Scientist: The target is a carrier domain-containing protein from Nocardia: MPNPTEPAAVAGAAVCDLFAQELKTPVQLDDVIEQLPNIESVRFMRILTRIEDHFGIVLDDEAVFAVATVGELAQIVAEPSSGTHA

The starting minibinder is: SEDDVEEIIEKILEILDKPPNIEEFEKILEIIEKIKKKVKDDEDEKEALKELLRILRRLLKYKLSKMDKDSKEYKRLKKLLKRVERLLRRFR

In silico complex, binder last:
Amino acid sequence: MPNPTEPAAVAGAAVCDLFAQELKTPVQLDDVIEQLPNIESVRFMRILTRIEDHFGIVLDDEAVFAVATVGELAQIVAEPSSGTHA
Amino acid sequence: SEDDVEEIIEKILEILDKPPNIEEFEKILEIIEKIKKKVKDDEDEKEALKELLRILRRLLKYKLSKMDKDSKEYKRLKKLLKRVERLLRRFR
Repeated sequence: MPNPTEPAAVAGAAVCDLFAQELKTPVQLDDVIEQLPNIESVRFMRILTRIEDHFGIVLDDEAVFAVATVGELAQIVAEPSSGTHA
Repeated sequence: SEDDVEEIIEKILEILDKPPNIEEFEKILEIIEKIKKKVKDDEDEKEALKELLRILRRLLKYKLSKMDKDSKEYKRLKKLLKRVERLLRRFR
């Protein structure tokens, strides 16, 4: 029943959707976050907060501030961090 | 009362969209502390304020990651971050 590639693909799609909802434009995993339209500090922080609520997780800010692409962020979301799962 | 709170939250979000300086962060947090007392019975306002605090926490962490840790500005923002974290812990 569990499919390890399917959870990562589902997480990636959901992350792209959350970016797109906030930025009002399609977003792909290969997109560079700093180059996305309307990606100001507040909007990015809001997207991160929405990701946490959607997946029921707590993101490590140092890790998420270091990613370059939406896909790298999605990888963080898909991988469990020690002690952050409910 | 409730109308005033929602209007203030929207104004704060506008200010946060244009990254505030340290004095503006301090004023925002003072306003948030007052609003928190007023929103006890309104779940929508509490949720909006909680989301605002989570955004603010991340903004402060981001600004701190770019600052000289020995500067007075760093120490001021670090204190603000601790206040935001305390407010978030007290939300239920």

All structures and binding effects here are computed, not measured.

I only have budget for mutants that improve binding. Does Leu13Glu + Arg54Leu + Arg58Trp qualify?

Colleague: It qualifies; predicted binding rises sharply, making this the parent. On binder helix 3, Trp58 keeps arginine's packing against target Met45, Leu48 and Phe65, extends it to Glu52, Leu59, Asp61 and Val64, and hydrogen-bonds to Glu52 instead of Thr49. Leu54 still meets target Thr49, while Glu13, on helix 1, has no stable partner. Salt bridges to target Glu52, Asp53 and Asp61 disappear, so broader burial probably outweighs them, though no edit is isolated.

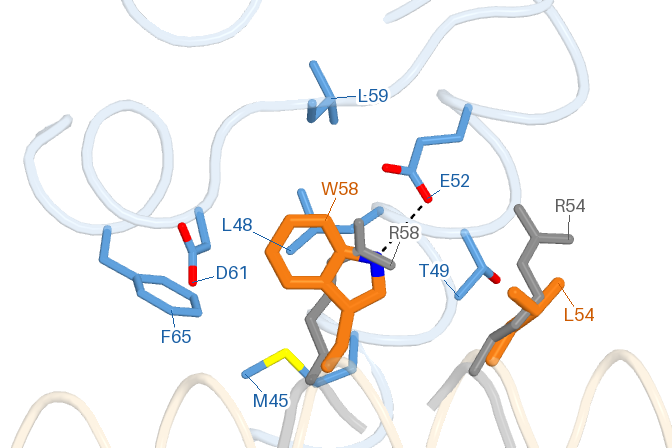
Arg58Trp and Arg54Leu by target Met45, Thr49, Glu52 and Phe65, with old side chains gray, new ones orange and target residues blue. The close-ups each come from a single predicted structure, whose polar contacts are dashed; the text follows the consensus of the predictions, so the two can differ.

Scientist: Is Glu51Asp + Tyr62Gln predicted to improve on the parent?

Colleague: No, it's a large predicted step backward, with no reliable pose. In the parent, Glu51 pairs with target Arg50, and Tyr62 covers target Met45 and Phe65. A shorter acid and a polar amide may weaken both patches.

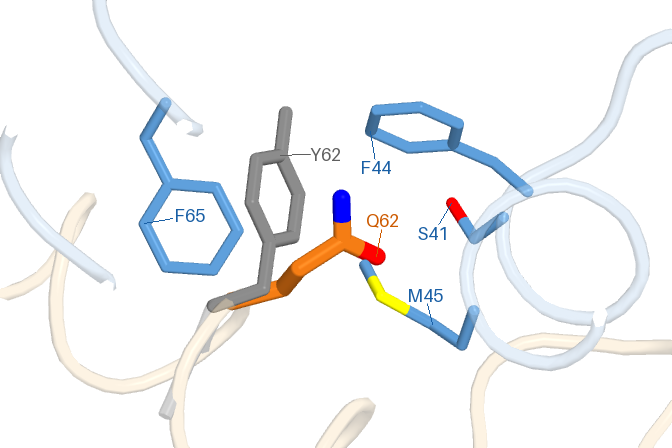
Tyr62Gln overlaid on the parent's pose, near target Met45 and Phe65.

Scientist: Is the interaction likely to be reinforced by Trp58Leu + Tyr62Phe?

Colleague: No, it's predicted to be badly undermined. Phe62 keeps tyrosine's partners, but Leu58 reaches only target Met45 and Leu48. Losing the broad indole ring is the likelier cause, even though binder Lys61 regains its salt bridge to target Asp61.

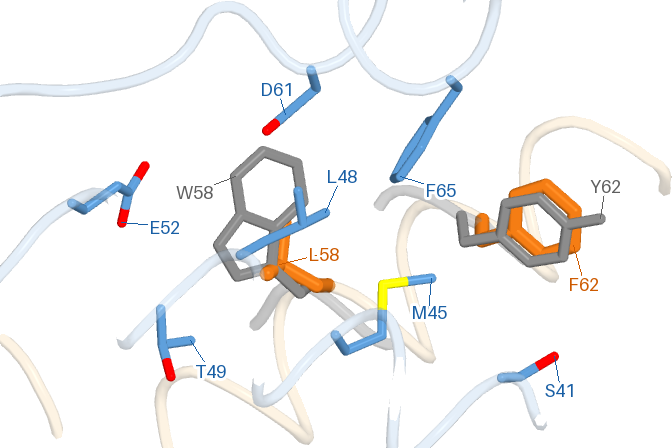
Trp58Leu and Tyr62Phe beside target Met45, Leu48 and Phe65.

Scientist: Tell me plainly whether Asp17Lys + Phe91Leu helps or harms.

Colleague: It helps predicted binding and becomes the new parent. On helix 1, Asp17 only grazes target Glu40 and Val42, whereas Lys17 rests against Glu40, albeit near the target's positive Arg43. Removing an acid beside Glu40 may ease repulsion. Binder loop position 91 has no lasting contact either way, but its contribution can't be separated.

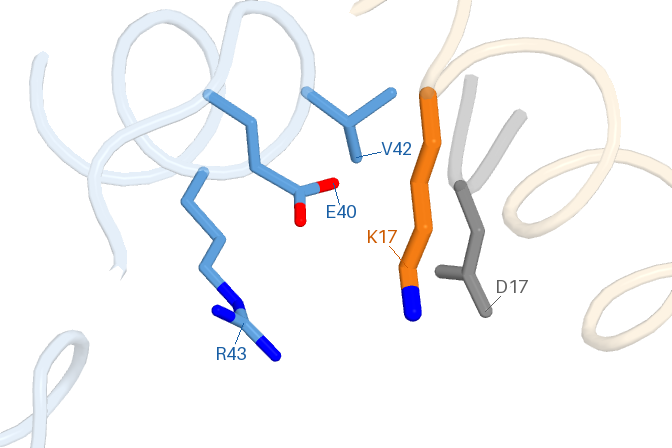
Asp17Lys with target Glu40, Val42 and Arg43.

Scientist: Is Glu13Asp + Leu54Ile + Lys61Arg bad news for binding?

Colleague: Yes, very bad news in the prediction. In this parent Glu13 forms a salt bridge with target Arg46, and Asp13 keeps it. Ile54 still touches target Thr49, and Arg61 still lies against target Asp61 and Phe65. The contacts don't explain the drop.

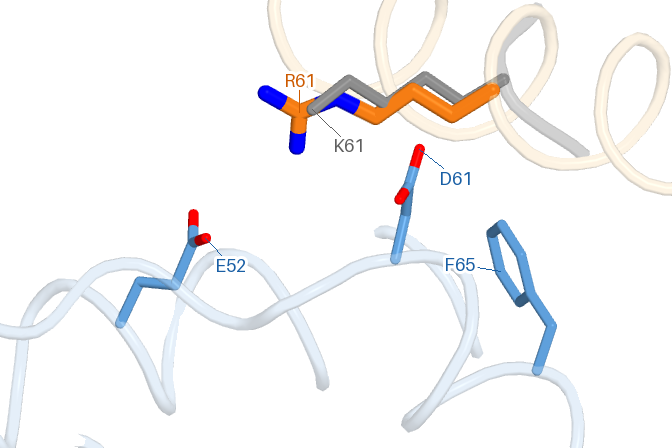
Lys61Arg near target Glu52, Asp61 and Phe65.

Scientist: Consider Lys17Arg + Ile55Val + Tyr62Met. Does it raise, lower or preserve binding?

Colleague: It lowers predicted binding greatly. Arg17 adds a salt bridge to target Glu40, Val55 adds target Val42 to isoleucine's Met45 and Arg46, and Met62 keeps tyrosine's partners. However, binder Leu16 loses target Val42. That, or a looser fit from smaller side chains, might be responsible.

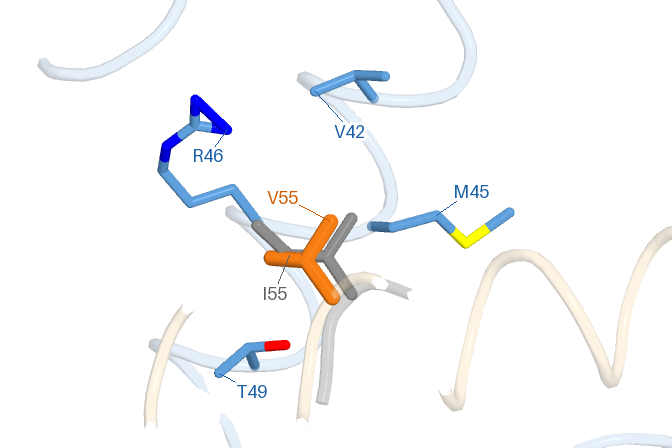
Ile55Val among target Val42, Met45 and Arg46.

Scientist: Does Lys17Arg + Glu51Val earn a place in my budget?

Colleague: It doesn't; computed binding falls steeply. Arg17 again pairs with target Glu40, but Val51 gives up this parent's salt bridges to target Arg46 and Arg50, and binder Leu16 leaves target Val42. Those arginines probably need a negative partner.

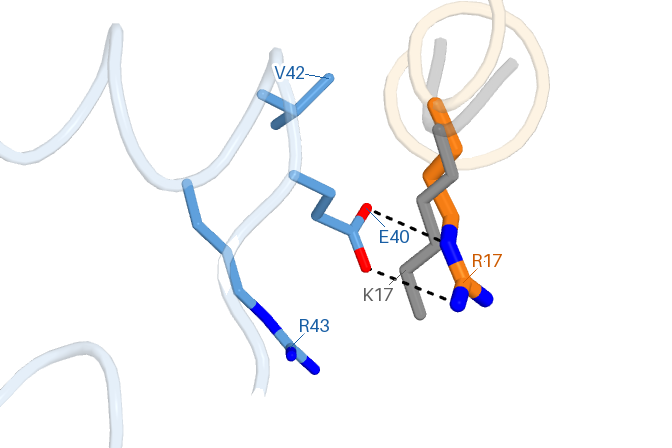
Lys17Arg beside target Glu40, Val42 and Arg43.

Scientist: Would Ile55Met + Arg57Tyr be an improvement?

Colleague: No, a major predicted setback, and the pose is uncertain. The parent's Ile55 sits against target Met45 and Arg46, while its Arg57 only brushes target Glu52. Flexible methionine may fit poorly where branched isoleucine sits, but either edit could be responsible.

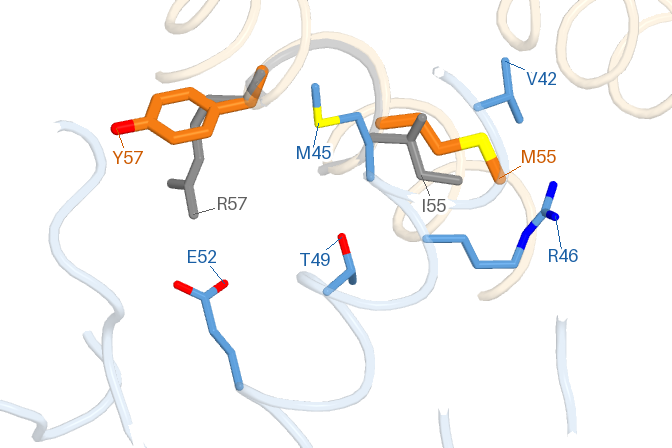
Ile55Met and Arg57Tyr placed on the parent's pose, by target Met45, Arg46 and Glu52.

Scientist: Should I expect Glu51Ser + Leu54Ile to reinforce the interaction?

Colleague: No, expect it to be much weaker. Ser51 loses both target arginines. Ile54 keeps target Thr49, but nearby packing shifts: binder Ile55 trades target Arg46 for Val42, and binder Leu16 and Trp58 lose target Val42 and Leu59, respectively. Lost charge pairing and altered seating may both matter.

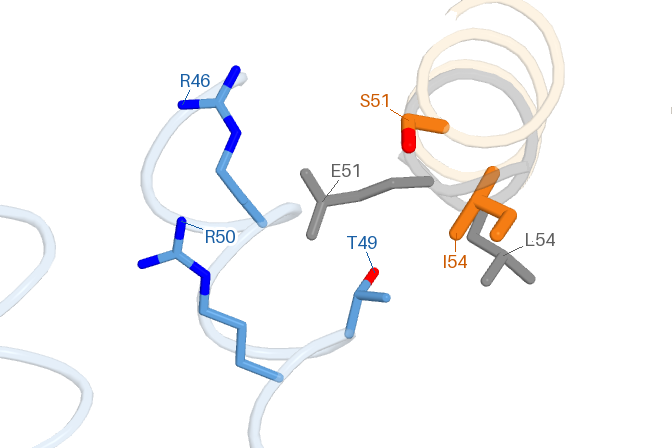
Glu51Ser and Leu54Ile with target Arg46, Thr49 and Arg50.

Scientist: Does Glu51Asp + Lys61Tyr help or harm?

Colleague: It harms modelled binding severely. Tyr61 meets target Asp61 and Phe65 as lysine does. Asp51 keeps the negative charge yet holds neither target arginine, suggesting that glutamate's extra reach matters too.

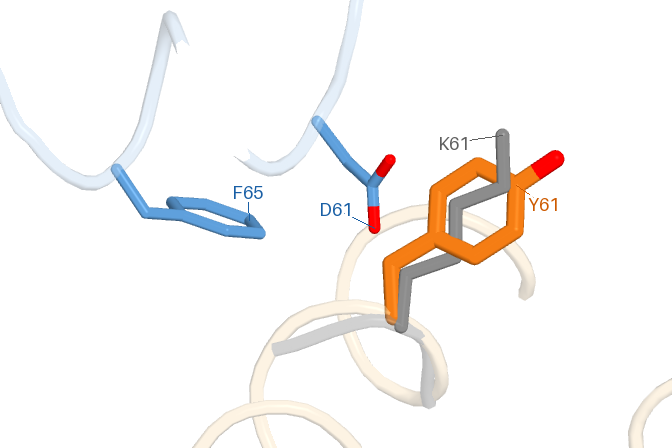
Lys61Tyr next to target Asp61 and Phe65.

Scientist: Would Lys17Arg + Glu51Lys be bad news?

Colleague: Yes, predicted binding is far weaker. Lys51 loses the bridges to target Arg46 and Arg50, which plausibly repel it. Arg17 now only skims target Glu40 and Val42, and binder Leu16 comes away from that valine.

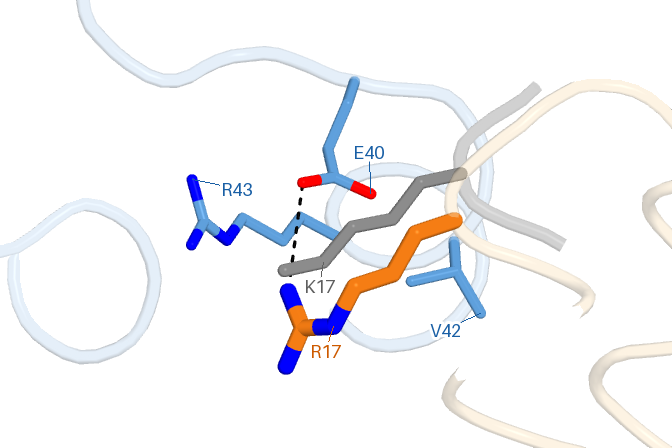
Lys17Arg shown with target Glu40, Val42 and Arg43.

Scientist: Take Lys61Leu + Lys82Asp + Arg86Glu. Does binding rise, fall or hold?

Colleague: It roughly holds in the prediction, so the parent stays. Leu61 keeps lysine's packing against target Asp61 and Phe65, suggesting that a positive charge is dispensable there. Positions 82 and 86, on binder helix 4, make no persistent target contact before or after.

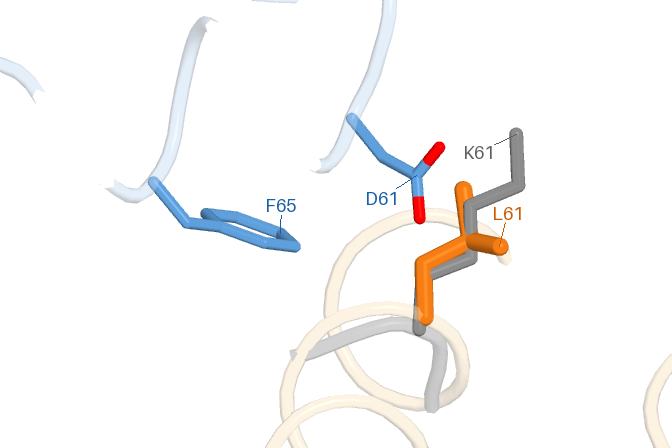
Lys61Leu beside target Asp61 and Phe65.

Scientist: Does Glu13Val + Glu51Ile qualify for my budget?

Colleague: It doesn't; expected binding drops sharply. Val13 loses the salt bridge to target Arg46, and Ile51 loses those to Arg46 and Arg50. Hydrocarbon side chains cannot balance this positive patch, which probably explains the loss.

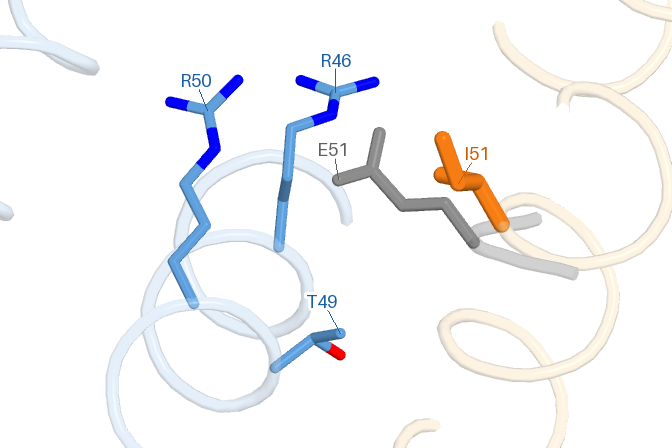
Glu51Ile with target Arg46, Thr49 and Arg50.

Scientist: Is Glu13Gln + Lys17Phe an improvement on the parent?

Colleague: No, a predicted step backward. Phe17 still leans on target Glu40 and removes a like charge near target Arg43, but neutral Gln13 replaces the bridge to target Arg46 with a glancing touch. Helix 1 seems to benefit from charge, though the two edits aren't separated.

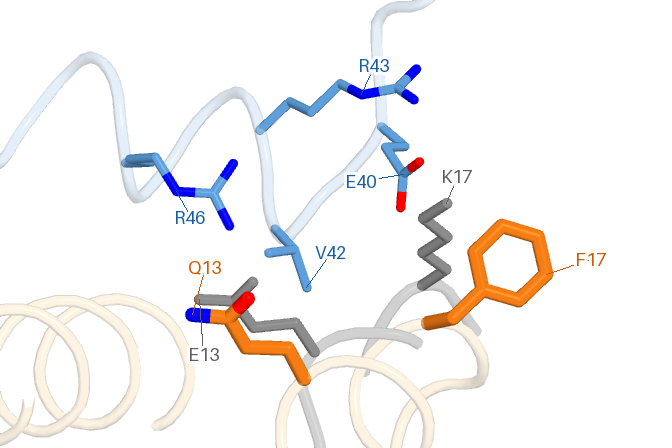
Lys17Phe and Glu13Gln near target Glu40, Arg43 and Arg46.

Scientist: Is Trp58Arg + Tyr62Gln likely to strengthen the interaction?

Colleague: No, it's predicted to weaken it greatly, and no dependable pose emerges. Both rings that cover target Met45 and Phe65 in the parent give way to polar side chains, which presumably suit that greasy surface less well.

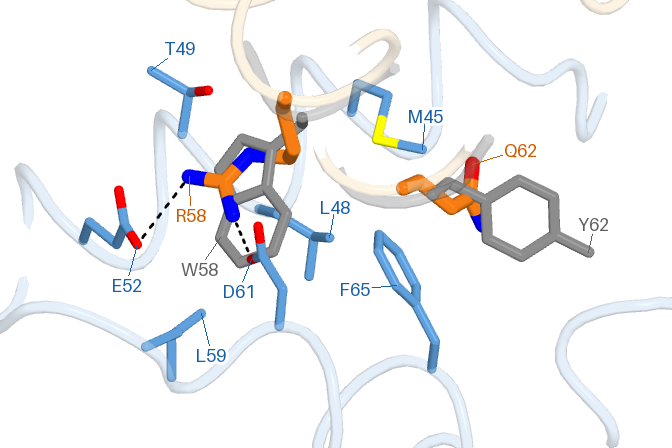
Trp58Arg and Tyr62Gln with target Met45, Leu48 and Phe65.

Scientist: Plainly, does Glu51Asp + Arg57Lys + Leu59Arg help or harm?

Colleague: It harms predicted binding heavily, leaving the binder's placement unresolved. Binder Leu59 normally sits against target Ser41 and Met45, where arginine's charge could be costly to bury. The shortened acid at 51 is another suspect; position 57 is peripheral in the parent.

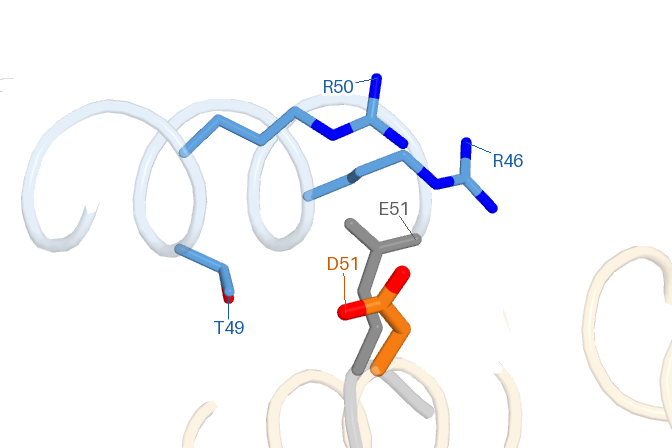
Glu51Asp superimposed on the parent's pose, by target Arg46, Thr49 and Arg50.

Scientist: Is Glu51Leu + Leu59Ile + Ser65Arg bad news for binding?

Colleague: Yes, computed binding is much worse. Leu51 touches target Arg46 but forms no salt bridges, and Ile59 loses target Ser41 and scarcely reaches Met45. Arg65 lies against target Glu62 and Phe65, where serine only grazes Phe65, but binder Lys61 loses that ring. The new contacts apparently can't cover the losses.

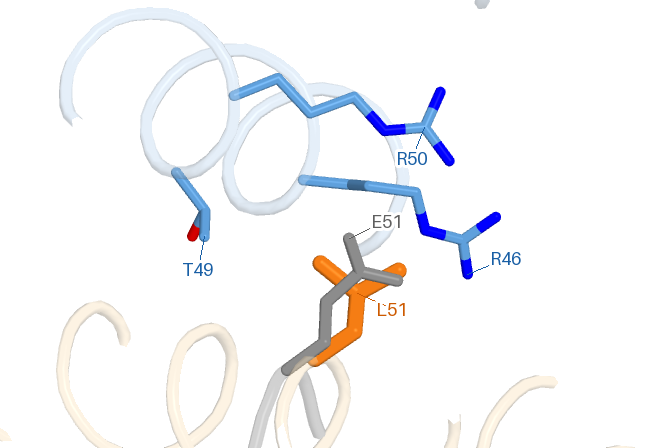
Glu51Leu beside target Arg46, Thr49 and Arg50.

Scientist: Which design comes out best overall?

Colleague: The one carrying Leu13Glu + Asp17Lys + Arg54Leu + Arg58Trp + Phe91Leu. It has a confidently modelled interface and is predicted to bind far better than the start: SEDDVEEIIEKIEEILKKPPNIEEFEKILEIIEKIKKKVKDDEDEKEALKELLLILRWLLKYKLSKMDKDSKEYKRLKKLLKRVERLLRRLR

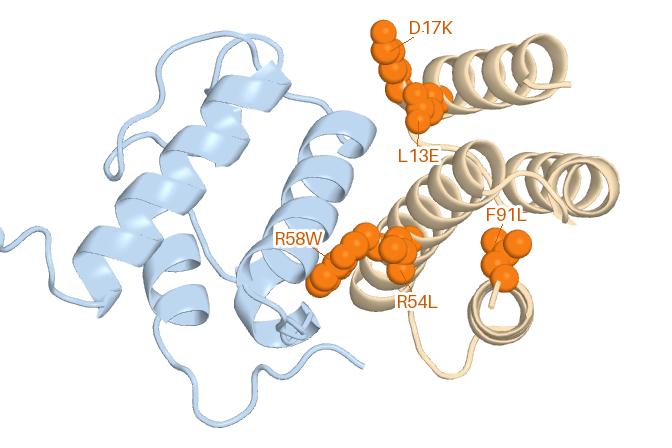
The whole final complex, with the target pale blue, the binder pale orange and side chains that differ from the start as orange spheres.

Scientist: So what does this target want from a binder?

Colleague: The predictions favor hydrophobic packing from helix 3, flanked by matched charges. Binder Trp58 and Tyr62 supply large rings over target Met45 and Phe65, supported by aliphatic side chains at binder 54, 55 and 59. Binder Glu51 supplies an acid long enough to pair with target Arg46 and Arg50. From helix 1, Glu13, Leu16 and Lys17 meet target Arg46, Val42 and Glu40, respectively. Binder position 61 appears to need packing more than charge.

They disfavor shrinking Trp58, making the hydrophobic face polar, removing the charge at 13, and shortening, neutralizing or reversing Glu51. Every mutant combines edits, so these preferences are inferences, with the most repeated support for keeping Glu51.